# Reading an antibody interface with an EVE domain protein

The target is an EVE domain-containing protein from a Candidatus Lokiarchaeota archaeon: MASKDFNYYLFIVQESNWDIVKSGNIIGTDNKDIYDEIKANDKILVYVSGISQIKGLYEVISKYKEDIPIFEGKNRPYRFKLNLIEFFEDRSEFKDLVPKLNFIENKEKWYTHLGGIKGVKALTLRDYTAMIKSLK

The starting design is an antibody Fv: VH: QVQLVQSGAEVKKPGASVKVSCKAFGYVNLDDVLHWVRQAPGQGLEWVGWILPLLGITRYAQKFQGRVTMTRDTSISTAYMELSRLRSDDTAVYYCARYVKDENGRRESYWGQGTMVTVSS VL: DIQMTQSPSSVSASVGDRVTIACQASQSISNKLNWYQQRPGKAPQLLIYKASNLKSGVPSRFSGSGSGTDFTLTINSLQPEDFATYYCQQISRLPPTFGGGTKLEIK

Here is the predicted structure of the unmutated complex.
Amino acid sequence: MASKDFNYYLFIVQESNWDIVKSGNIIGTDNKDIYDEIKANDKILVYVSGISQIKGLYEVISKYKEDIPIFEGKNRPYRFKLNLIEFFEDRSEFKDLVPKLNFIENKEKWYTHLGGIKGVKALTLRDYTAMIKSLK
Amino acid sequence: QVQLVQSGAEVKKPGASVKVSCKAFGYVNLDDVLHWVRQAPGQGLEWVGWILPLLGITRYAQKFQGRVTMTRDTSISTAYMELSRLRSDDTAVYYCARYVKDENGRRESYWGQGTMVTVSS
Amino acid sequence: DIQMTQSPSSVSASVGDRVTIACQASQSISNKLNWYQQRPGKAPQLLIYKASNLKSGVPSRFSGSGSGTDFTLTINSLQPEDFATYYCQQISRLPPTFGGGTKLEIK
Repeated sequence: MASKDFNYYLFIVQESNWDIVKSGNIIGTDNKDIYDEIKANDKILVYVSGISQIKGLYEVISKYKEDIPIFEGKNRPYRFKLNLIEFFEDRSEFKDLVPKLNFIENKEKWYTHLGGIKGVKALTLRDYTAMIKSLK
Repeated sequence: QVQLVQSGAEVKKPGASVKVSCKAFGYVNLDDVLHWVRQAPGQGLEWVGWILPLLGITRYAQKFQGRVTMTRDTSISTAYMELSRLRSDDTAVYYCARYVKDENGRRESYWGQGTMVTVSS
Repeated sequence: DIQMTQSPSSVSASVGDRVTIACQASQSISNKLNWYQQRPGKAPQLLIYKASNLKSGVPSRFSGSGSGTDFTLTINSLQPEDFATYYCQQISRLPPTFGGGTKLEIK
């Protein structure tokens, strides 16, 4: 029951924007549907694309809209203020998590499951738990 | 209401550096970015970069990468832009600017008065 | 980078005239466009945001329109204080590039 009180998300962040997320506790999306769906206390795992690792686990505090661009690449006007739960330093590359993840159906071309989600993927509890266990 | 006050005009030789200050009077949200924009004499506006004053995180236009450094001292509400290895085509008025939302969600902008930087032999 | 093209580069008009200034983006920016007014010797000031929203205190003779790549600033019933240079700026992505400007001169 308690683990079903939150939703879980994977955000894909390009390496050049990781400092904004890591130090600023701010993440964004251009996906309005995900913005409307995410609420306070939801959990976010952050995948950093250039590094190919899950680098952090965050909890959503609040959300806001801001059109002034701060992220390199595509602007992400739908933004979340975050509370850091844990950084994952010196952890396995994402490809080593792939065998344990149900949402990665094509294990050989696992990266196609990240590219098609426009930077955000809702996770099942099962896949969230598998990621967390592998990162500890 | 915010007022941005910039440092005075500078005359520099090619190869030197210049550091322009921008002091804020009134309330500023440190989560809002501060932009730097320049304007060569008789020319249009050109974005130089921004700094997030709370954390010192910066982004620069590609043509200024490696020559510009933006910093801040939050204890005195002041931001700085330093441009090194100056060339004659760096002669411009340099502005700092903030874009904020008021209590009704309407966009506002506050600009410094500009700092003329002249680069001549 | 997104290139912003303004036209005309300058225009002469009389008090009371209607003036139209165009701005074109090299790719779609939705409605993420600002307009600025810069009077001689002064810093730019925000005039319009999100293509069509007037900043607080801007006279209703100013209006903005457009979406995607083509945008227009219109000044109805030109006043002497409208003598200035006008700039568009896209804020869809970094770098937030400006148009080349349109200088409005009063005859």

The site joins a helical stretch, target S16 to G24, with a loop running from E66 to P77. The loop holds a hydrophobic segment, I68 to F71, between the acidic D67 and E72. Strand residues I26, K65 and K81 complete the surface.

Numbering is sequential along each chain shown. Binder residues carry VH or VL, and residues without either label belong to the target. Every structure and every judgment of binding here comes from computation, not experiment.

## The VH loops and the neighbouring CDR-L3

Step 1 makes VH V33→P in CDR-H1. The starting design has no reliable placement on the target, so the valine has no assignable contacts. The variant ranks worse and is dropped. Its placement is also uncertain, leaving no contacts to explain the result.

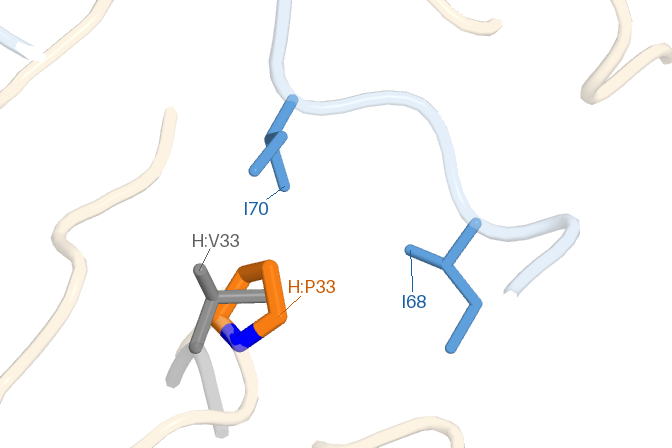
VH V33→P is shown near target I68 and I70, with the old side chain gray, the new one orange and target residues blue. Each close-up shows one of several predicted models, with close polar atoms joined by dashes; the text counts only contacts that most of the models share.

Step 2 makes VH L55→F in CDR-H2, again with no known contacts for the old residue. Predicted affinity rises, and this becomes the best design so far. The complex now has a defined pose, with VH F55 against target G24. Glycine leaves its backbone exposed, which probably suits a flat ring.

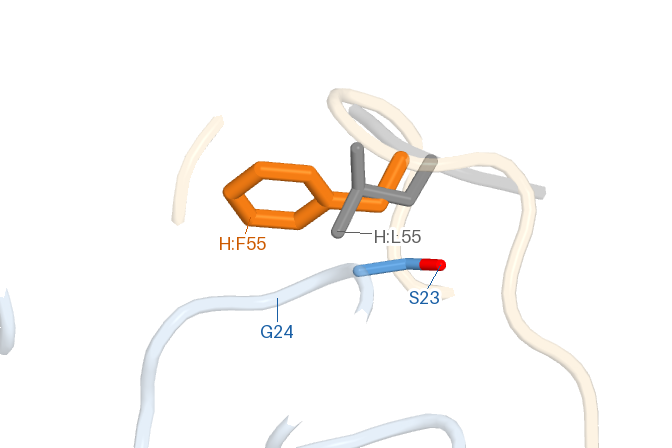
VH L55→F is shown with target S23 and G24.

Step 3, VH W50→R, replaces a CDR-H2 tryptophan that rests on target I70. It ranks far worse, and the pose becomes uncertain. A likely cause is the cost of burying a charge against a hydrophobic side chain.

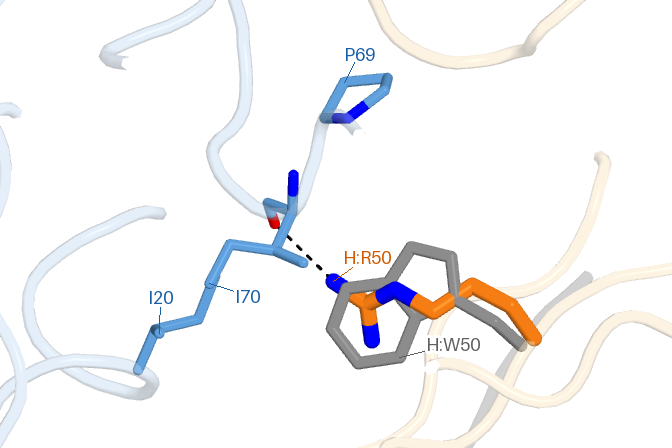
VH W50→R is shown with target I20, P69 and I70.

Step 4 makes VL I91→W in CDR-L3, where isoleucine only grazes target D67, I68, P69 and N75. Predicted affinity falls. No dependable pose remains, perhaps because tryptophan is too bulky for the space beside the target loop.

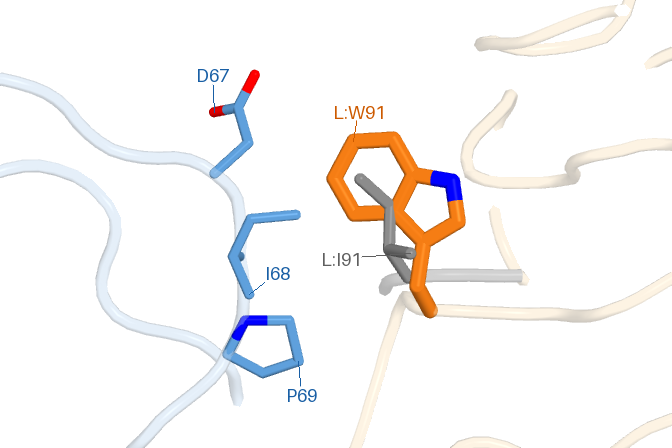
VL I91→W is shown with target D67, I68 and P69.

## CDR-H2 and the target helix

Step 5 combines VH F55→Y/R59→I. The phenylalanine lies on target G24. The arginine hydrogen-bonds to the S16 backbone, forms salt bridges with D19 and E72, and leans on I20 and E72. The pair ranks far worse and has no clear pose. Isoleucine cannot supply those polar interactions, a plausible cause, although the added tyrosine hydroxyl may also matter.

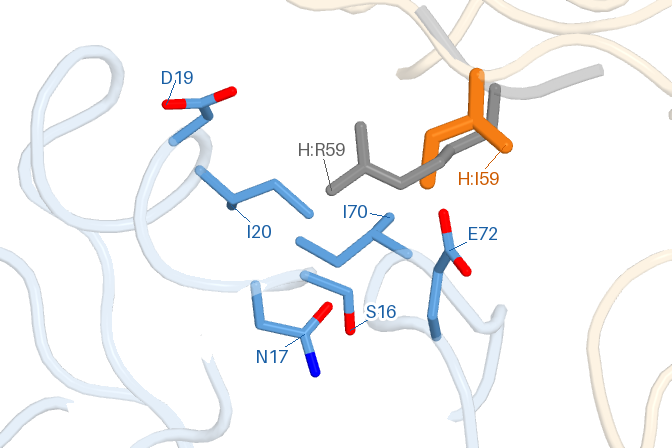
VH R59→I is shown with target residues including S16, D19, I20 and E72.

Step 6 makes VH I57→E/VH K101→F/VL R93→K. The isoleucine covers target D19, I20 and S23, the CDR-H3 lysine hydrogen-bonds to the K65 backbone, and the CDR-L3 arginine brushes P69 and G73. Predicted affinity falls sharply, and the placement becomes unreliable. Glutamate may repel D19, and a phenylalanine side chain cannot keep the hydrogen bond, but these effects are not separated.

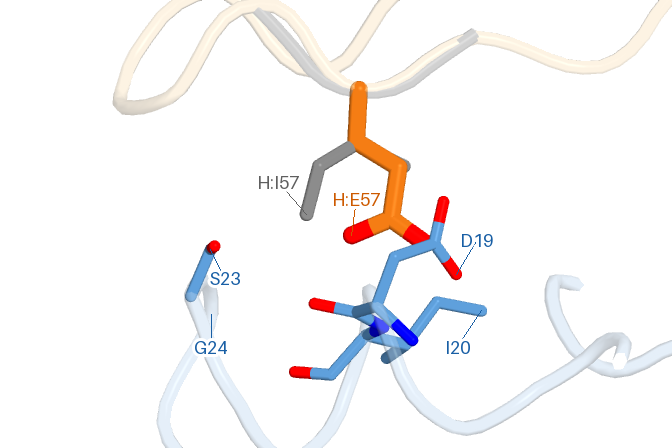
VH I57→E is laid onto the earlier design's pose, beside target D19, I20 and S23.

Step 7 makes VH D31→E/VH I57→L/VL I91→P. The CDR-H1 aspartate forms a salt bridge with target K81, VH I57 sits on the helix, and VL I91 skims the loop. This variant ranks far worse, with no settled pose. Proline may distort CDR-L3, or leucine may fit the helix poorly; no single mutation can be blamed.

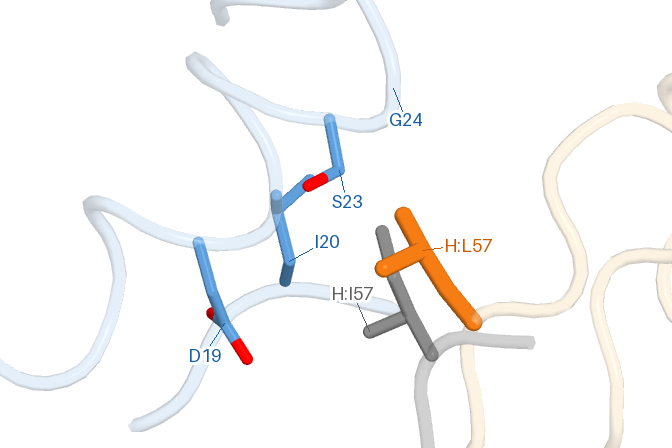
VH I57→L is shown with target D19, I20, S23 and G24.

Step 8 makes VH R59→N alone, replacing the partner of target S16, D19, I20 and E72. Predicted affinity falls steeply, so the step 2 variant remains the best design so far. The pose is again unresolved. Asparagine is polar but short and neutral, which suggests that this position depends on arginine's reach, its charge, or both.

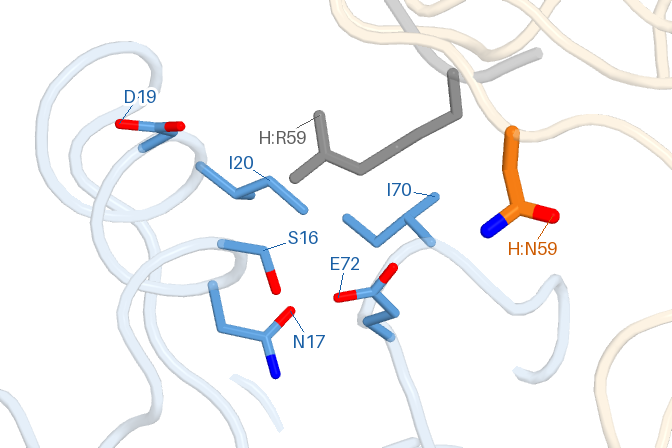
VH R59→N is shown with target residues including S16, D19, I20 and E72.

## The VL side of the target loop

Step 9 pairs VH L52→F/VL R93→H. The CDR-H2 leucine scarcely reaches target I26, and the arginine lightly touches P69 and G73. The ranking is essentially unchanged, and neither mutation is kept. VH F52 meets I26 and I70, VL H93 meets G73 and K74, and VL S92 gains a backbone-to-backbone hydrogen bond with N75. VL L94 trades I70 for F71 and E72, a shift that may offset the gains.

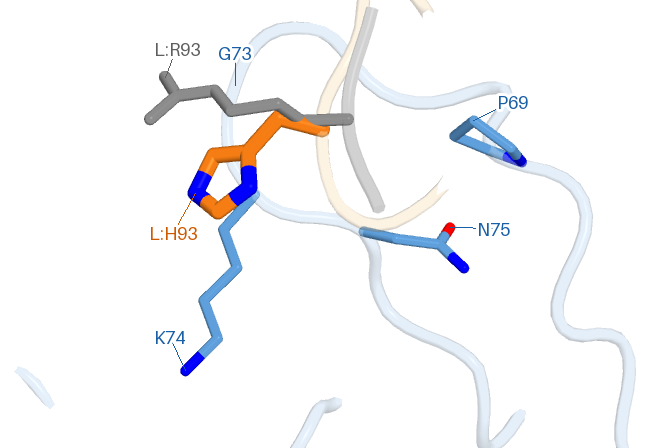
VL R93→H is shown with target P69, G73, K74 and N75.

Step 10 makes VL K32→Y/I91→L. The CDR-L1 lysine forms a salt bridge with target D67, while the isoleucine makes glancing contact with D67, I68, P69 and N75. The pair ranks better and is carried forward. VL Y32 now lies against D67 and VL L91 against P69, while VH R59 stops packing against E72 but keeps that salt bridge. A closer fit to the loop may outweigh the lysine's lost charge pair, though either mutation could be responsible.

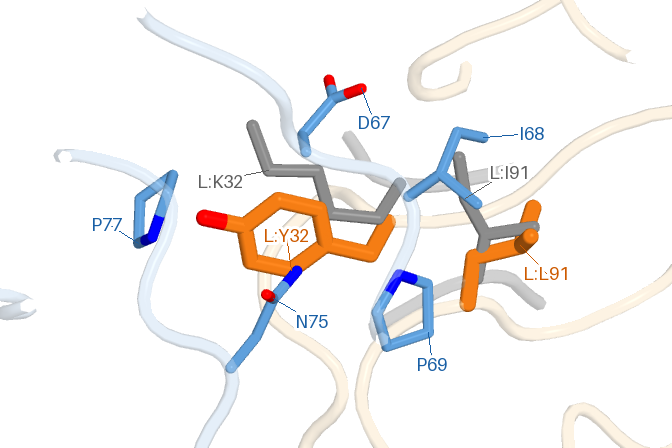
VL K32→Y/I91→L is shown with target D67, I68, P69, N75 and P77.

Step 11 makes VH D31→E/VL L94→F. The aspartate pairs with target K81, and the CDR-L3 leucine rests on P69 and I70. Predicted affinity falls. VH E31 keeps the salt bridge, while VL F94 moves to E72 and makes a backbone-to-backbone hydrogen bond with G73. Packing is also gained between VH R59 and E72, VL L91 and I68, and VL P96 and P69. Losing leucine's hydrophobic contacts may cost more than all this returns, but that mutation is not isolated.

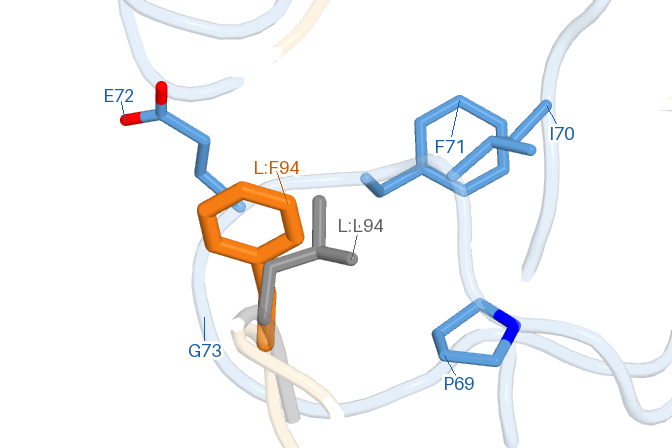
VL L94→F is shown with the target segment from P69 to G73.

Step 12 makes VH R59→V/VL L91→S/VL R93→T. VH R59 engages target S16, D19, I20 and E72, VL L91 sits on P69, and VL R93 now lies against G73. The result ranks far worse and cannot be placed reliably. Losing VH R59 could be enough, as step 8 suggests, and the smaller VL side chains may add to the cost.

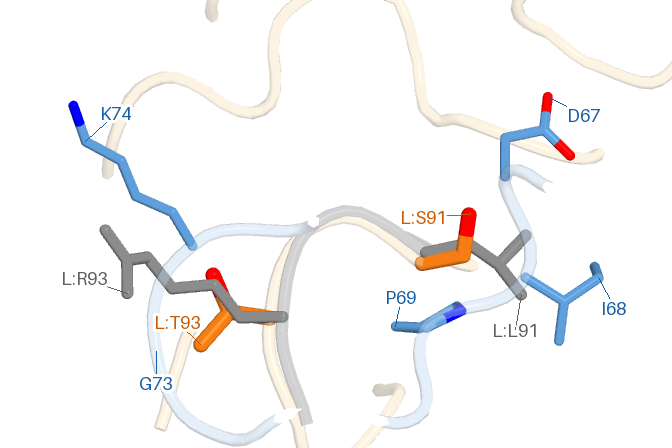
VL L91→S/R93→T is laid onto the earlier design's pose, beside target D67, I68, P69, G73 and K74.

## Around target D67 and I70

Step 13 combines VH V33→D/VL K50→R. The valine just reaches target I70, and the CDR-L2 lysine both packs against D67 and forms a salt bridge with it. Predicted affinity falls a long way, with no trustworthy pose. Arginine preserves the positive charge, so aspartate beside hydrophobic I70 is the likelier cause, though this is unproven.

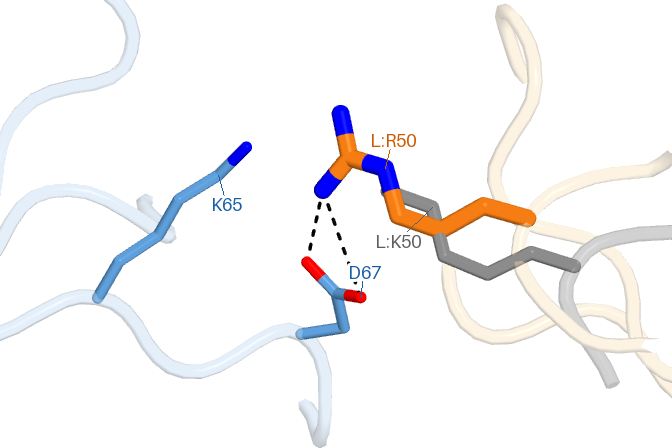
VL K50→R is shown with target K65 and D67.

Step 14 makes VH W50→F/R59→Y/R107→Y. The tryptophan contacts target I70, and VH R59 links the helix to E72. VH R107, in CDR-H3, forms salt bridges with E66 and D67 and leans on I68. The variant ranks worse. VH F50 keeps I70, but VH Y59 only packs against E72. VH Y107 lies along E66 to I68, hydrogen-bonding to E66 and the D67 backbone, while VL L91 gains I68 and VL L94 gains F71. These contacts probably fail to repay the lost salt bridges.

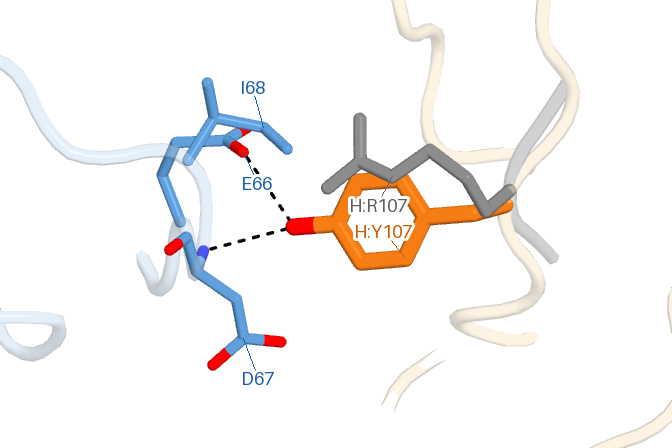
VH R107→Y is shown with target E66, D67 and I68.

Step 15 applies VH D31→E/V33→P/L54→K to the step 10 design. The aspartate pairs with target K81, the valine grazes I70, and the CDR-H2 leucine has no lasting target contact. Predicted affinity rises, and all three mutations are kept. VH E31 retains the salt bridge, VH P33 settles against I70, VH K54 has no consistent partner, and VH R59 regains its packing against E72. The closer fit at I70 may help, but the same proline ranks worse in step 1. Either its effect depends on the surrounding sequence or the other mutations supply the gain.

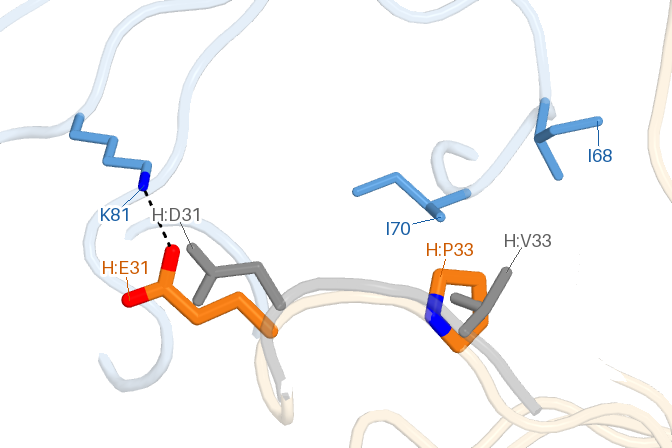
VH D31→E/V33→P is shown with target I68, I70 and K81.

Step 16 makes VH W50→L, replacing the ring that lies on target I70. Predicted affinity holds about level, and the tryptophan stays. VH L50 only brushes P69, but VH L52 now packs against I70, which may compensate. Together with step 3, this suggests that nonpolar character matters more here than an aromatic ring.

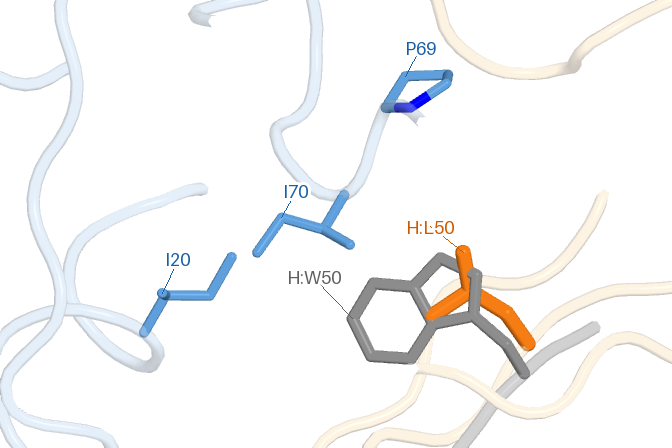
VH W50→L is shown with target I20, P69 and I70.

## The interface as a whole

The best design overall comes from step 15 and ranks far better than the start, with a confidently predicted interface. It carries VH D31→E/V33→P/L54→K/L55→F and VL K32→Y/I91→L.

Its sequence is: VH: QVQLVQSGAEVKKPGASVKVSCKAFGYVNLEDPLHWVRQAPGQGLEWVGWILPKFGITRYAQKFQGRVTMTRDTSISTAYMELSRLRSDDTAVYYCARYVKDENGRRESYWGQGTMVTVSS VL: DIQMTQSPSSVSASVGDRVTIACQASQSISNYLNWYQQRPGKAPQLLIYKASNLKSGVPSRFSGSGSGTDFTLTINSLQPEDFATYYCQQLSRLPPTFGGGTKLEIK

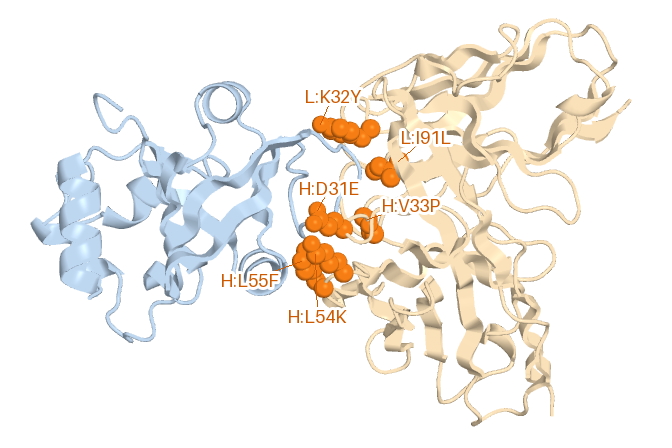
The final complex is shown with the target pale blue, the binder pale orange and side chains that differ from the start as orange spheres.

The predictions favor nonpolar cover for the target loop: VH P33 and VH W50 on I70, VL L91 on P69, VL L94 on both, and VH Y99 on I68. On the helix, they favor a flat ring at VH 55 over G24, with hydrophobic VH I57 against D19 and I20.

Around that packing, they favor complementary charge. The clearest case is VH R59, which spans target D19 and E72; every variant lacking it ranks worse. VH R107 pairs with E66, VL K50 with D67, and an acid at VH 31 with K81. VL Y32 adds packing against D67, and VH K101 hydrogen-bonds to the K65 backbone.

The predictions argue against placing charge beside target I70, putting tryptophan at VL 91, or giving up the arginines that face the target's acids. Extra contacts alone are a poor guide, since several variants gain them without ranking better.